Designing a minibinder for an ArsR family regulator from Asanoa

The starting design is a helical minibinder of 91 residues, modelled against a DNA-binding transcriptional regulator of the ArsR family from Asanoa. All structures and outcomes here are computed rather than measured, with each edit's effect inferred from how a prediction model rates the interface.

Target sequence: MTTMPQPSREQLDISRVLEALSNPIRQRVVAQLAATTDFRFTCGELLPDLPKSTATHHWRMLRDSGVVGVQRNGREFRAALRRDDLDARFPGLLDAVLTAVVPAHTELS

Starting binder sequence: SSRARAANRALVKQLIRIVKELKRELDGTKNRKERKRLRKLIVVVVFIAMNTGDPEVIRMIKKMLSKDMLREVRKYRKEWRREWAKFERRS

Predicted complex (target, then binder):
């Protein structure tokens, strides 16, 4: 298992995090990951209906911002939310953004 | 709870500051792609701040935004709702 390159906790930037969370597709991925901190979801499972190049773009945005960590095992890529790092650097930010951008009738807790 | 509201208010202040910083950066940047990126980011940050539901926040944001920017926020809200509806139909 190899963790893909990502910013350190100290390198996290709030504007880049907000940009990563700005697209509804990425908002959904993060909302799905919010229930766990392990690497149980494959990148393919989280975005199954998109062209590969489009999905790759979204994963790059999420990884480079530091919102999501990605582990590689051979050709398989798995994702997890970097909640501890985000909460340490920006207390309350992730939960507040998800509350604002996830429709009220969708329960994720 | 008052703790949740205090945290929410602090976040909103930070979001407002970010909007102001992004607007300053937008004014200072002539690169067309960068200006487009900055406008989109401002719109989304404003959308997030307005969706907190705090009346004071909504009032402050309406004072900060041009008519064109408010129109862009409404356009983003429609796209946001449409995209989320797709996900809900699949589940």
């Amino acid at each position: 298992m190899t963790t893909m390159p990502q910013p350190s906790r100290e390198q996290l930037d709030i504007s880049r995090v907000l940009e990563a969370l700005s697209n509804p597709i990425r908002q959904r991925v993060v909302a799905q990951l919010a229930a766990t901190t392990d690497f149980r979801f494959t990148c393919g499972e989280l975005l199954p209906d998109l062209p590969k190049s489009t999905a790759t773009h979204h994963w790059r945005m999420l990884r480079d911002s530091g919102v999501v960590g990605v582990q590689r095992n051979g050709r398989e890529f798995r994702a997890a939310l970097r909640r501890d790092d985000l909460d340490a650097r920006f207390p309350g930010l992730l939960d507040a953004v998800l509350t604002a951008v996830v429709p009220a009738h969708t329960e994720l807790s | 709870s008052s703790r949740a509201r205090a945290a929410n208010r602090a976040l909103v202040k930070q979001l407002i500051r970010i909007v102001k910083e992004l607007k300053r950066e937008l004014d200072g940047t002539k690169n067309r792609k960068e200006r487009k990126r900055l406008r989109k980011l401002i719109v989304v940050v404003v959308f997030i701040a307005m969706n907190t539901g705090d009346p004071e926040v909504i009032r402050m944001i309406k004072k900060m935004l041009s008519k064109d920017m408010l129109r862009e926020v409404r356009k983003y809200r429609k796209e946001w709702r449409r995209e989320w509806a797709k996900f809900e139909r699949r589940s």

The binder sits on the target through its first, second and fourth helices. In the first, Leu11 rests on the target's Leu93 and Ala96, while Gln14 and Ile18 meet the target's Ile14. In the second, Arg37 forms a salt bridge with the target's Glu19, and Leu41, Val44, Val45, Ile48 and Asn51 run across the target's Leu18, Glu19, Ser22, Val97 and Ala100.

From the fourth helix, Tyr76, Trp80 and Trp84 hydrogen bond to the target's Gln27, and Phe87 covers the target's Pro24, Ile25 and Arg28. Just beyond that helix, the binder's Arg90 pairs with the target's Asp49. Each design below makes one edit to the best design so far and is compared with it.

1. With glutamine in place of Leu11 in the binder's first helix, computed binding goes up. The leucine lies against the target's Leu93 and Ala96, whereas the glutamine keeps Ala96 and exchanges Leu93 for Asp95. A neutral, polar side chain plausibly suits this spot beside an acidic residue. The gain comes even though the binder's Arg37 loses its salt bridge to the target's Glu19 and Trp84 loses its hydrogen bond to the target's Gln27. This becomes the best design so far, and Gln11 is carried forward.

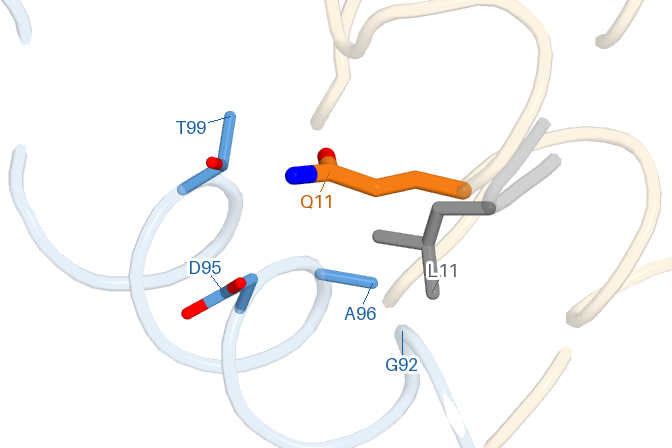
Glutamine (orange) in place of the binder's Leu11 (gray), with the target's Gly92, Asp95, Ala96 and Thr99 in blue and the old binder laid onto the new pose. Here and below, any dashes link polar atoms that lie close in one sampled model; the description keeps to bonds found in a majority of the models.

2. Arginine in place of Ala7, earlier in the same helix, leaves predicted affinity about the same. Neither side chain makes lasting contact with the target, so the added length and charge have no evident partner. A salt bridge from the binder's Arg90 to the target's Asp49 appears elsewhere without a clear benefit. Ala7 stays.

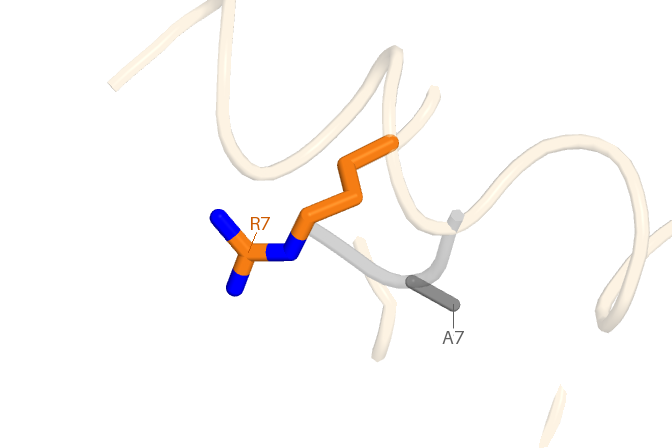
Arginine in place of the binder's Ala7, with the old binder laid onto the new pose and no target residue near enough to draw.

3. The design with phenylalanine in place of Ile18, also in the first helix, is predicted to bind more weakly. Both residues lie against the target's Ile14, so the larger ring finds no new partner. At the binder's far end, Arg90 pairs with the target's Asp49 but also approaches the like charge of the target's Arg28. The ring may fit less well than a branched aliphatic side chain, though the contacts do not settle the cause. Ile18 is kept.

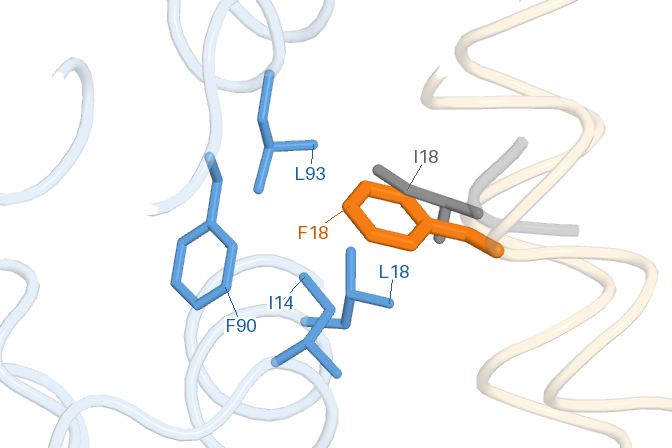
Phenylalanine in place of the binder's Ile18, near the target's Ile14, Leu18, Phe90 and Leu93.

4. Phenylalanine in place of Trp80, in the fourth helix, is computed to be strongly unfavorable. Tryptophan rests on the target's Pro24 and Val101 and hydrogen bonds to its Gln27. Phenylalanine touches the same residues but has no ring NH to donate a hydrogen bond, and the binder's Phe87 also comes off the target's Pro24. The site appears to need the larger ring, its donor, or both, and Trp80 remains.

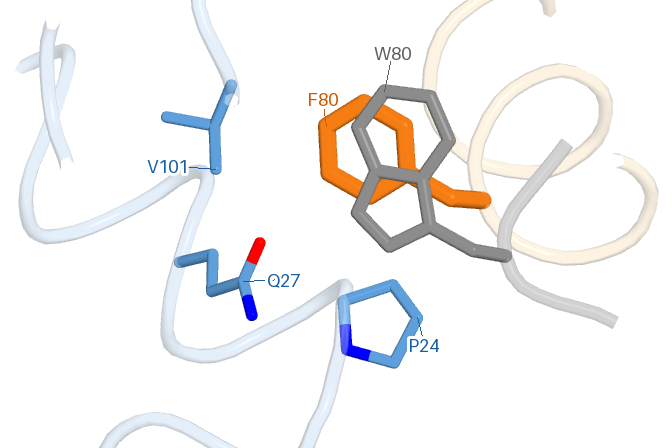
Phenylalanine in place of the binder's Trp80, beside the target's Pro24, Gln27 and Val101.

5. With glutamate in place of Phe87, near the end of the fourth helix, the modelled interaction gets weaker. The ring covers the target's Pro24, Ile25 and Arg28, while glutamate keeps only Arg28, with which it forms a salt bridge. The binder's Trp80 also leaves the target's Pro24, although Arg37 regains its pairing with the target's Glu19. Charge pairs at an exposed surface compete with water, and these seem a poor exchange for nonpolar packing. The edit is dropped.

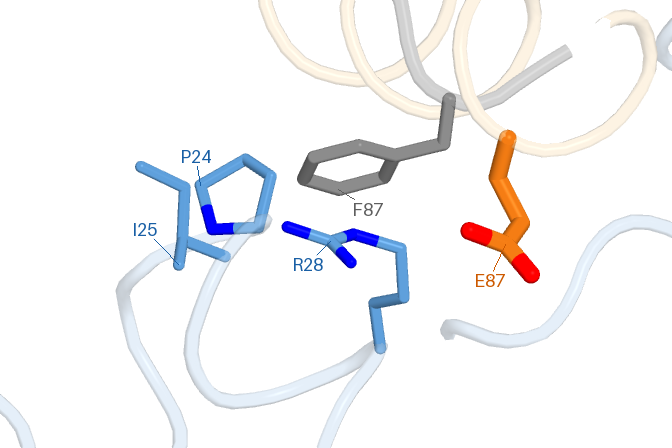
Glutamate in place of the binder's Phe87, with the target's Pro24, Ile25 and Arg28.

6. For glycine in place of Leu15, in the first helix, predicted affinity is lower. Leucine reaches the target's Ala96, and glycine, with no side chain, gives up that contact. Glycine also tends to destabilize helices, so the cost could come from lost packing, a looser helix, or both. The binder keeps Leu15.

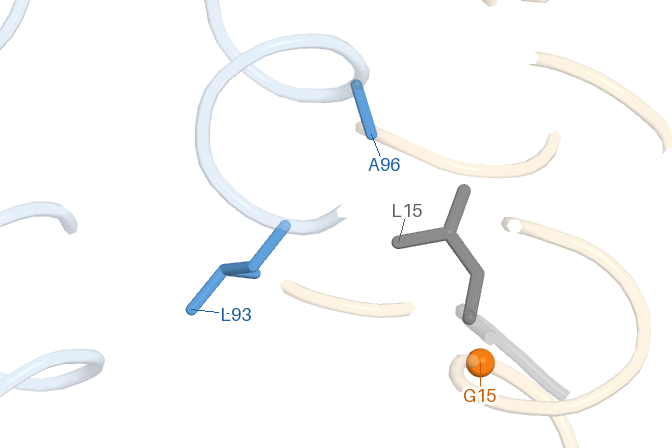
Glycine in place of the binder's Leu15, near the target's Leu93 and Ala96.

7. Phenylalanine in place of Tyr76, in the fourth helix, makes computed binding go down sharply. Tyrosine hydrogen bonds to the target's Gln27 and to the backbone of its Ser22, whereas phenylalanine merely rests against Ser22. Further along the helix, Trp84 loses the target's Gln27 and Phe87 loses the target's Pro24, while Trp84 picks up the target's Pro103. Since the edit removes only a hydroxyl, that group probably helps seat the whole helix. Tyr76 is retained.

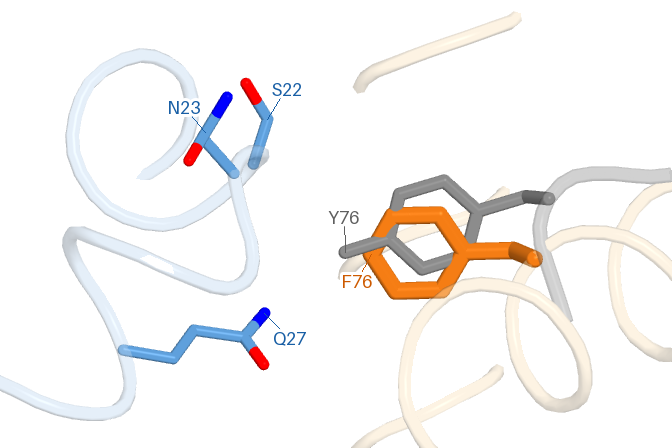
Phenylalanine in place of the binder's Tyr76, with the target's Ser22, Asn23 and Gln27.

8. With leucine in place of Tyr76, the binder is predicted to bind much more weakly. Leucine cannot make the hydrogen bonds to the target's Ser22 and Gln27, and it holds no consistent contact with the target at all. Together with the phenylalanine design, this suggests that nonpolar bulk is not enough here and that the position needs a polar group at tyrosine's reach. Tyr76 again stays.

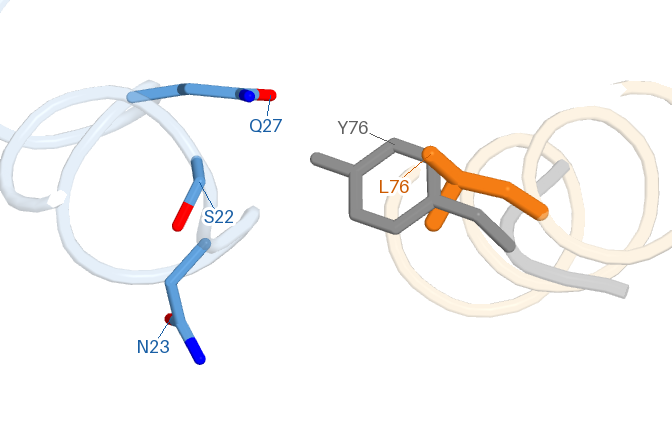
Leucine in place of the binder's Tyr76, with the target's Ser22, Asn23 and Gln27.

9. Glutamine in place of Phe47, in the second helix, is computed to be unfavorable. Phenylalanine only grazes the target's Gln27, and glutamine makes a hydrogen bond to it. However, the binder shifts on the target and its Phe87 loses contact with the target's Pro24. The aromatic ring may help support the original arrangement, in which case the new bond comes at the expense of the wider fit. The edit is not kept.

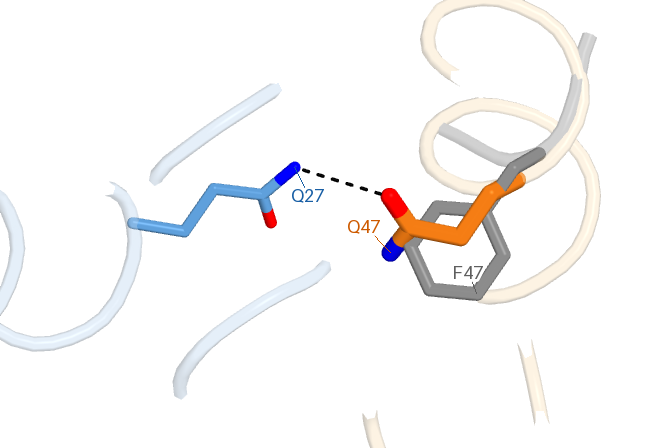
Glutamine in place of the binder's Phe47, beside the target's Gln27.

10. With aspartate in place of Phe87, predicted affinity is far lower. Like glutamate, aspartate forms a salt bridge with the target's Arg28 and abandons its Pro24 and Ile25. The binder's Trp80 also trades its hydrogen bond to the target's Gln27 for one to the backbone of the target's Val101. Aspartate is shorter than glutamate and less suited to a helix, which may explain the heavier cost. Both acids point to the value of covering this patch, and Phe87 remains.

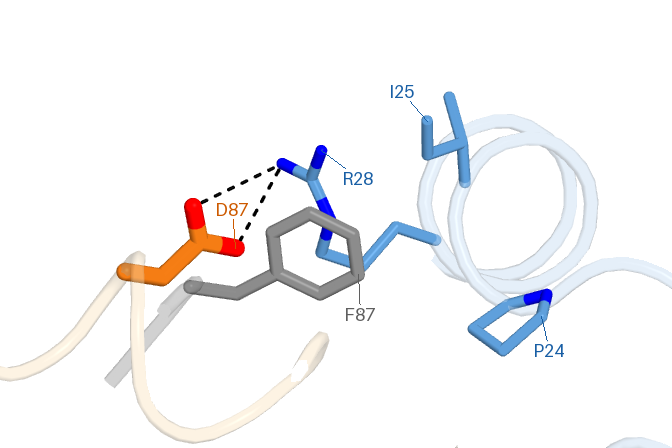
Aspartate in place of the binder's Phe87, with the target's Pro24, Ile25 and Arg28.

11. Glycine in place of Glu88, in the fourth helix, makes the modelled interaction weaker. Neither residue keeps a contact with the target, so direct contacts do not explain the result. Elsewhere, Trp80 loses the target's Pro24, while Trp84 gains a hydrogen bond to the target's Gln27 and Arg90 pairs with the target's Asp49. One possibility is that glycine loosens the helix that presents the aromatic residues. Glu88 is kept.

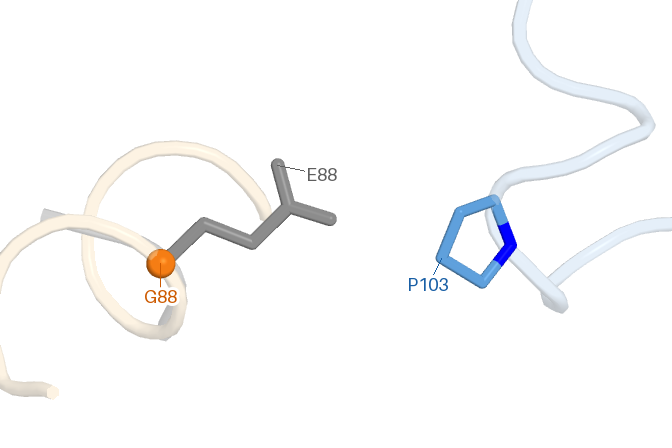
Glycine in place of the binder's Glu88, near the target's Pro103.

12. The design with histidine in place of Leu41, in the second helix, is predicted to bind more tightly. Histidine preserves leucine's packing against the target's Ser15, Leu18 and Glu19 and adds a hydrogen bond to Glu19. Salt bridges also form between the binder's Lys40 and the target's Glu19, and between the binder's Arg90 and the target's Asp49. A ring that can both pack and donate a hydrogen bond seems well matched to this partly nonpolar, partly acidic surface. The best design so far now carries Gln11 and His41.

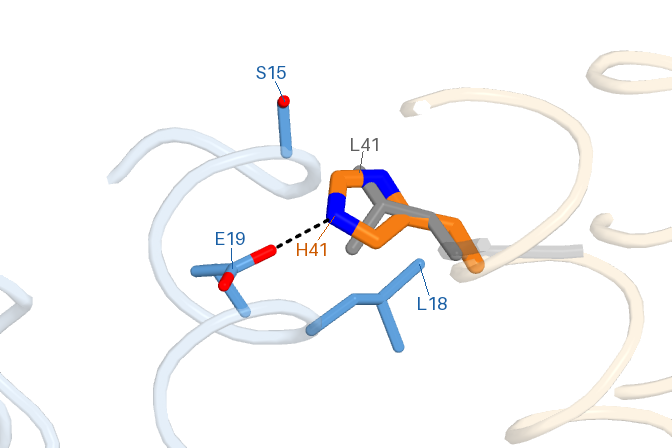
Histidine in place of the binder's Leu41, against the target's Ser15, Leu18 and Glu19.

13. Computed binding goes down with valine in place of Ile18. Isoleucine here only brushes the target's Ile14, Leu18 and Leu93, while the smaller valine settles against Ile14 alone. The distant salt bridge from the binder's Arg90 to the target's Asp49 is also lost. With both a larger and a smaller residue faring worse, isoleucine's shape may suit this space, although such light contacts leave the reason uncertain. Ile18 stays.

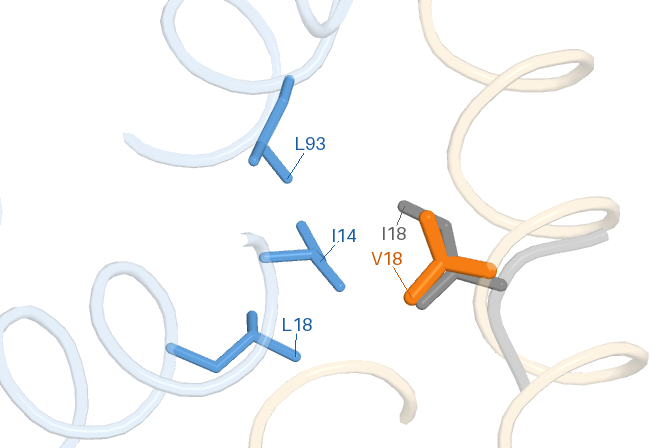
Valine in place of the binder's Ile18, near the target's Ile14, Leu18 and Leu93.

14. With alanine in place of Ser91, the binder's last residue, the modelled interaction is essentially unchanged. Neither residue engages the target from this terminal loop, so removing the hydroxyl breaks nothing at the interface. The best design so far keeps Ser91.

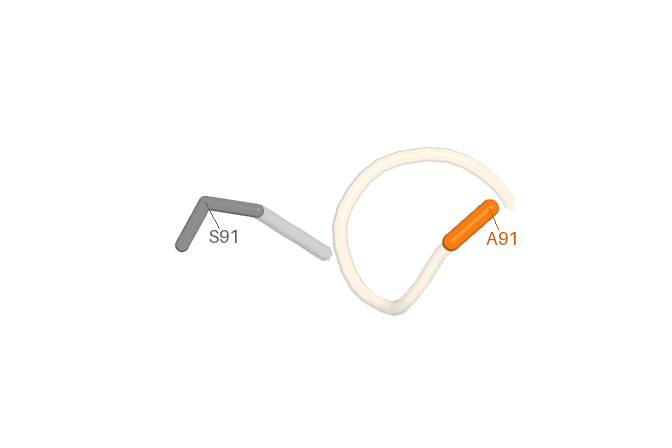
Alanine in place of the binder's Ser91, with the old binder laid onto the new pose and no target residue near enough to draw.

15. Leucine in place of Asn51, in the second helix, is computed to be highly unfavorable. Both side chains touch the target's Ala100, so the visible changes lie elsewhere. The binder's Ile48 loses the target's Ala100, and His41 loses its packing and hydrogen bond with the target's Glu19. New contacts from Leu15 to the target's Leu93 and from Val44 to the target's Leu18 do not make up for this. The bulkier, nonpolar leucine may disturb how the helix lies, and Asn51 is retained.

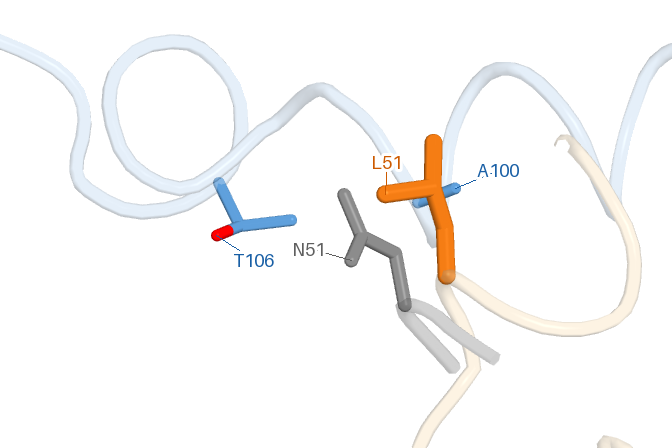
Leucine in place of the binder's Asn51, near the target's Ala100 and Thr106.

16. For tryptophan in place of Phe47, predicted affinity is about level. Where phenylalanine just skims the target's Gln27, the larger ring rests on the target's Ala100 and Val101. The added packing brings no clear gain, but comparison with the glutamine design suggests that an aromatic residue suits this position. Phe47 stays.

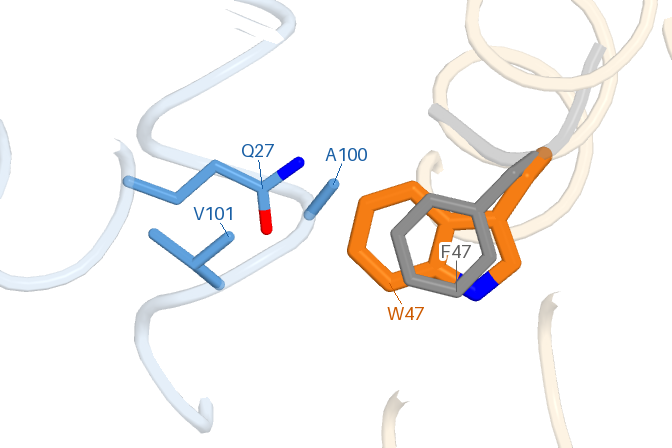
Tryptophan in place of the binder's Phe47, with the target's Gln27, Ala100 and Val101.

17. With aspartate in place of Gln11, the binder is predicted to bind more weakly. Glutamine lies along the target's Gly92, Asp95 and Ala96. The shorter aspartate packs only against Gly92 and brings a negative charge close to Asp95. Repulsion and lost reach are the likely costs, so polarity alone does not seem to account for glutamine's advantage over leucine. Gln11 is kept.

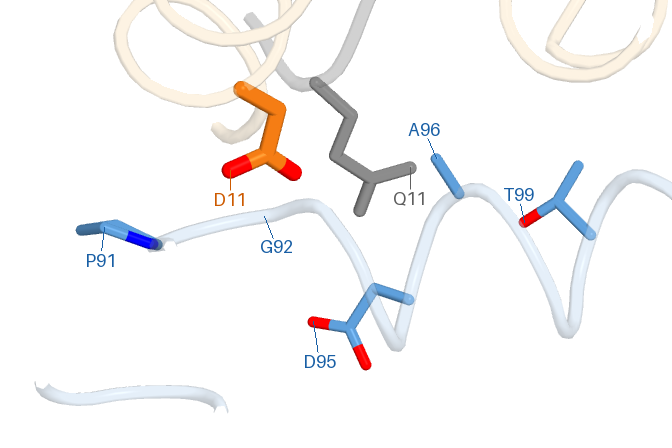
Aspartate in place of the binder's Gln11, with the target's Pro91, Gly92, Asp95, Ala96 and Thr99.

18. Glutamine in place of His41 makes the modelled interaction much weaker. Glutamine still packs against the target's Ser15 and Leu18, and it hydrogen bonds to both the side chain and backbone of Ser15. But histidine's packing and hydrogen bond with the target's Glu19 are gone, as is the salt bridge from the binder's Lys40 to that residue. Leucine and histidine both touch Glu19, which suggests that engaging it matters more than bonding to Ser15. His41 remains.

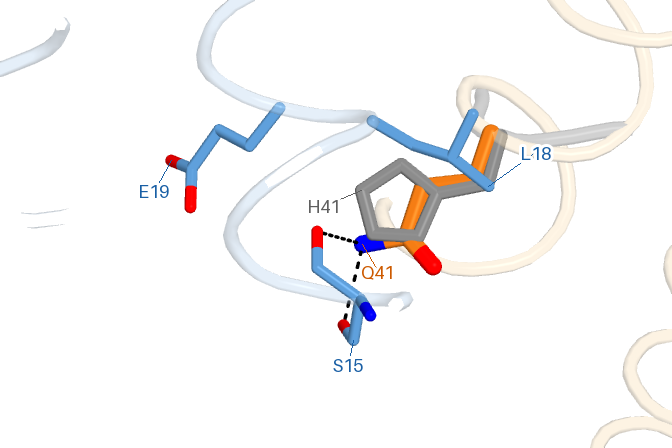
Glutamine in place of the binder's His41, with the target's Ser15, Leu18 and Glu19.

The best design overall is design 12, with glutamine in place of Leu11 and histidine in place of Leu41. Its predicted affinity is higher than that of the starting design, and its interface is modelled with confidence.

Final binder sequence: SSRARAANRAQVKQLIRIVKELKRELDGTKNRKERKRLRKHIVVVVFIAMNTGDPEVIRMIKKMLSKDMLREVRKYRKEWRREWAKFERRS

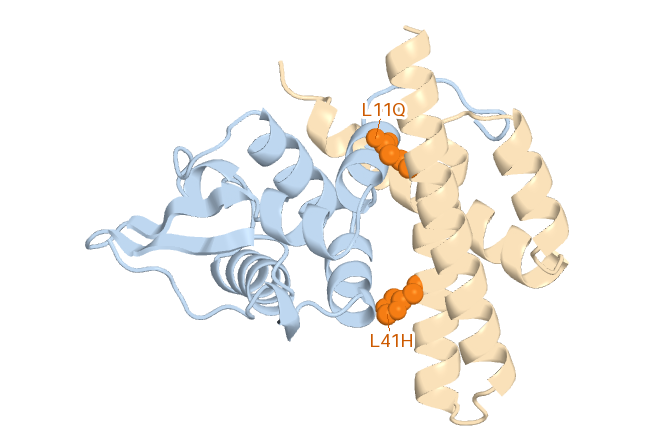
The whole final complex, with the target in pale blue, the binder in pale orange and the side chains that differ from the start as orange spheres.

Against this target, the predictions favor a binder with aromatic residues around the target's Ser22 to Arg28. The binder's Tyr76 supplies a hydroxyl for the target's Gln27 and Ser22 backbone, and Trp80 combines a broad ring with a hydrogen bond to the target's Gln27. Phe87 covers the target's Pro24, Ile25 and Arg28, with Trp84, which no design changes, packed alongside.

In the binder's second helix, the predictions favor histidine at 41, engaging the target's Glu19 together with Lys40, an aromatic residue at 47 and the small, polar asparagine at 51. Val44, Val45 and Ile48 provide nonpolar packing between them. In the first helix, they favor neutral glutamine at 11, leucine at 15 and isoleucine at 18. The edits at binder positions 7 and 91, which make no lasting target contact, matter little.

The changes to avoid, by these predictions, are removing the hydrogen bonding groups at binder positions 76 and 80, trading the ring at 87 for an acid, putting leucine at 51, placing negative charge beside the target's Asp95, and introducing glycine at helical positions 15 or 88. A new hydrogen bond or salt bridge is favored here when it adds to the existing packing, and disfavored when it replaces that packing.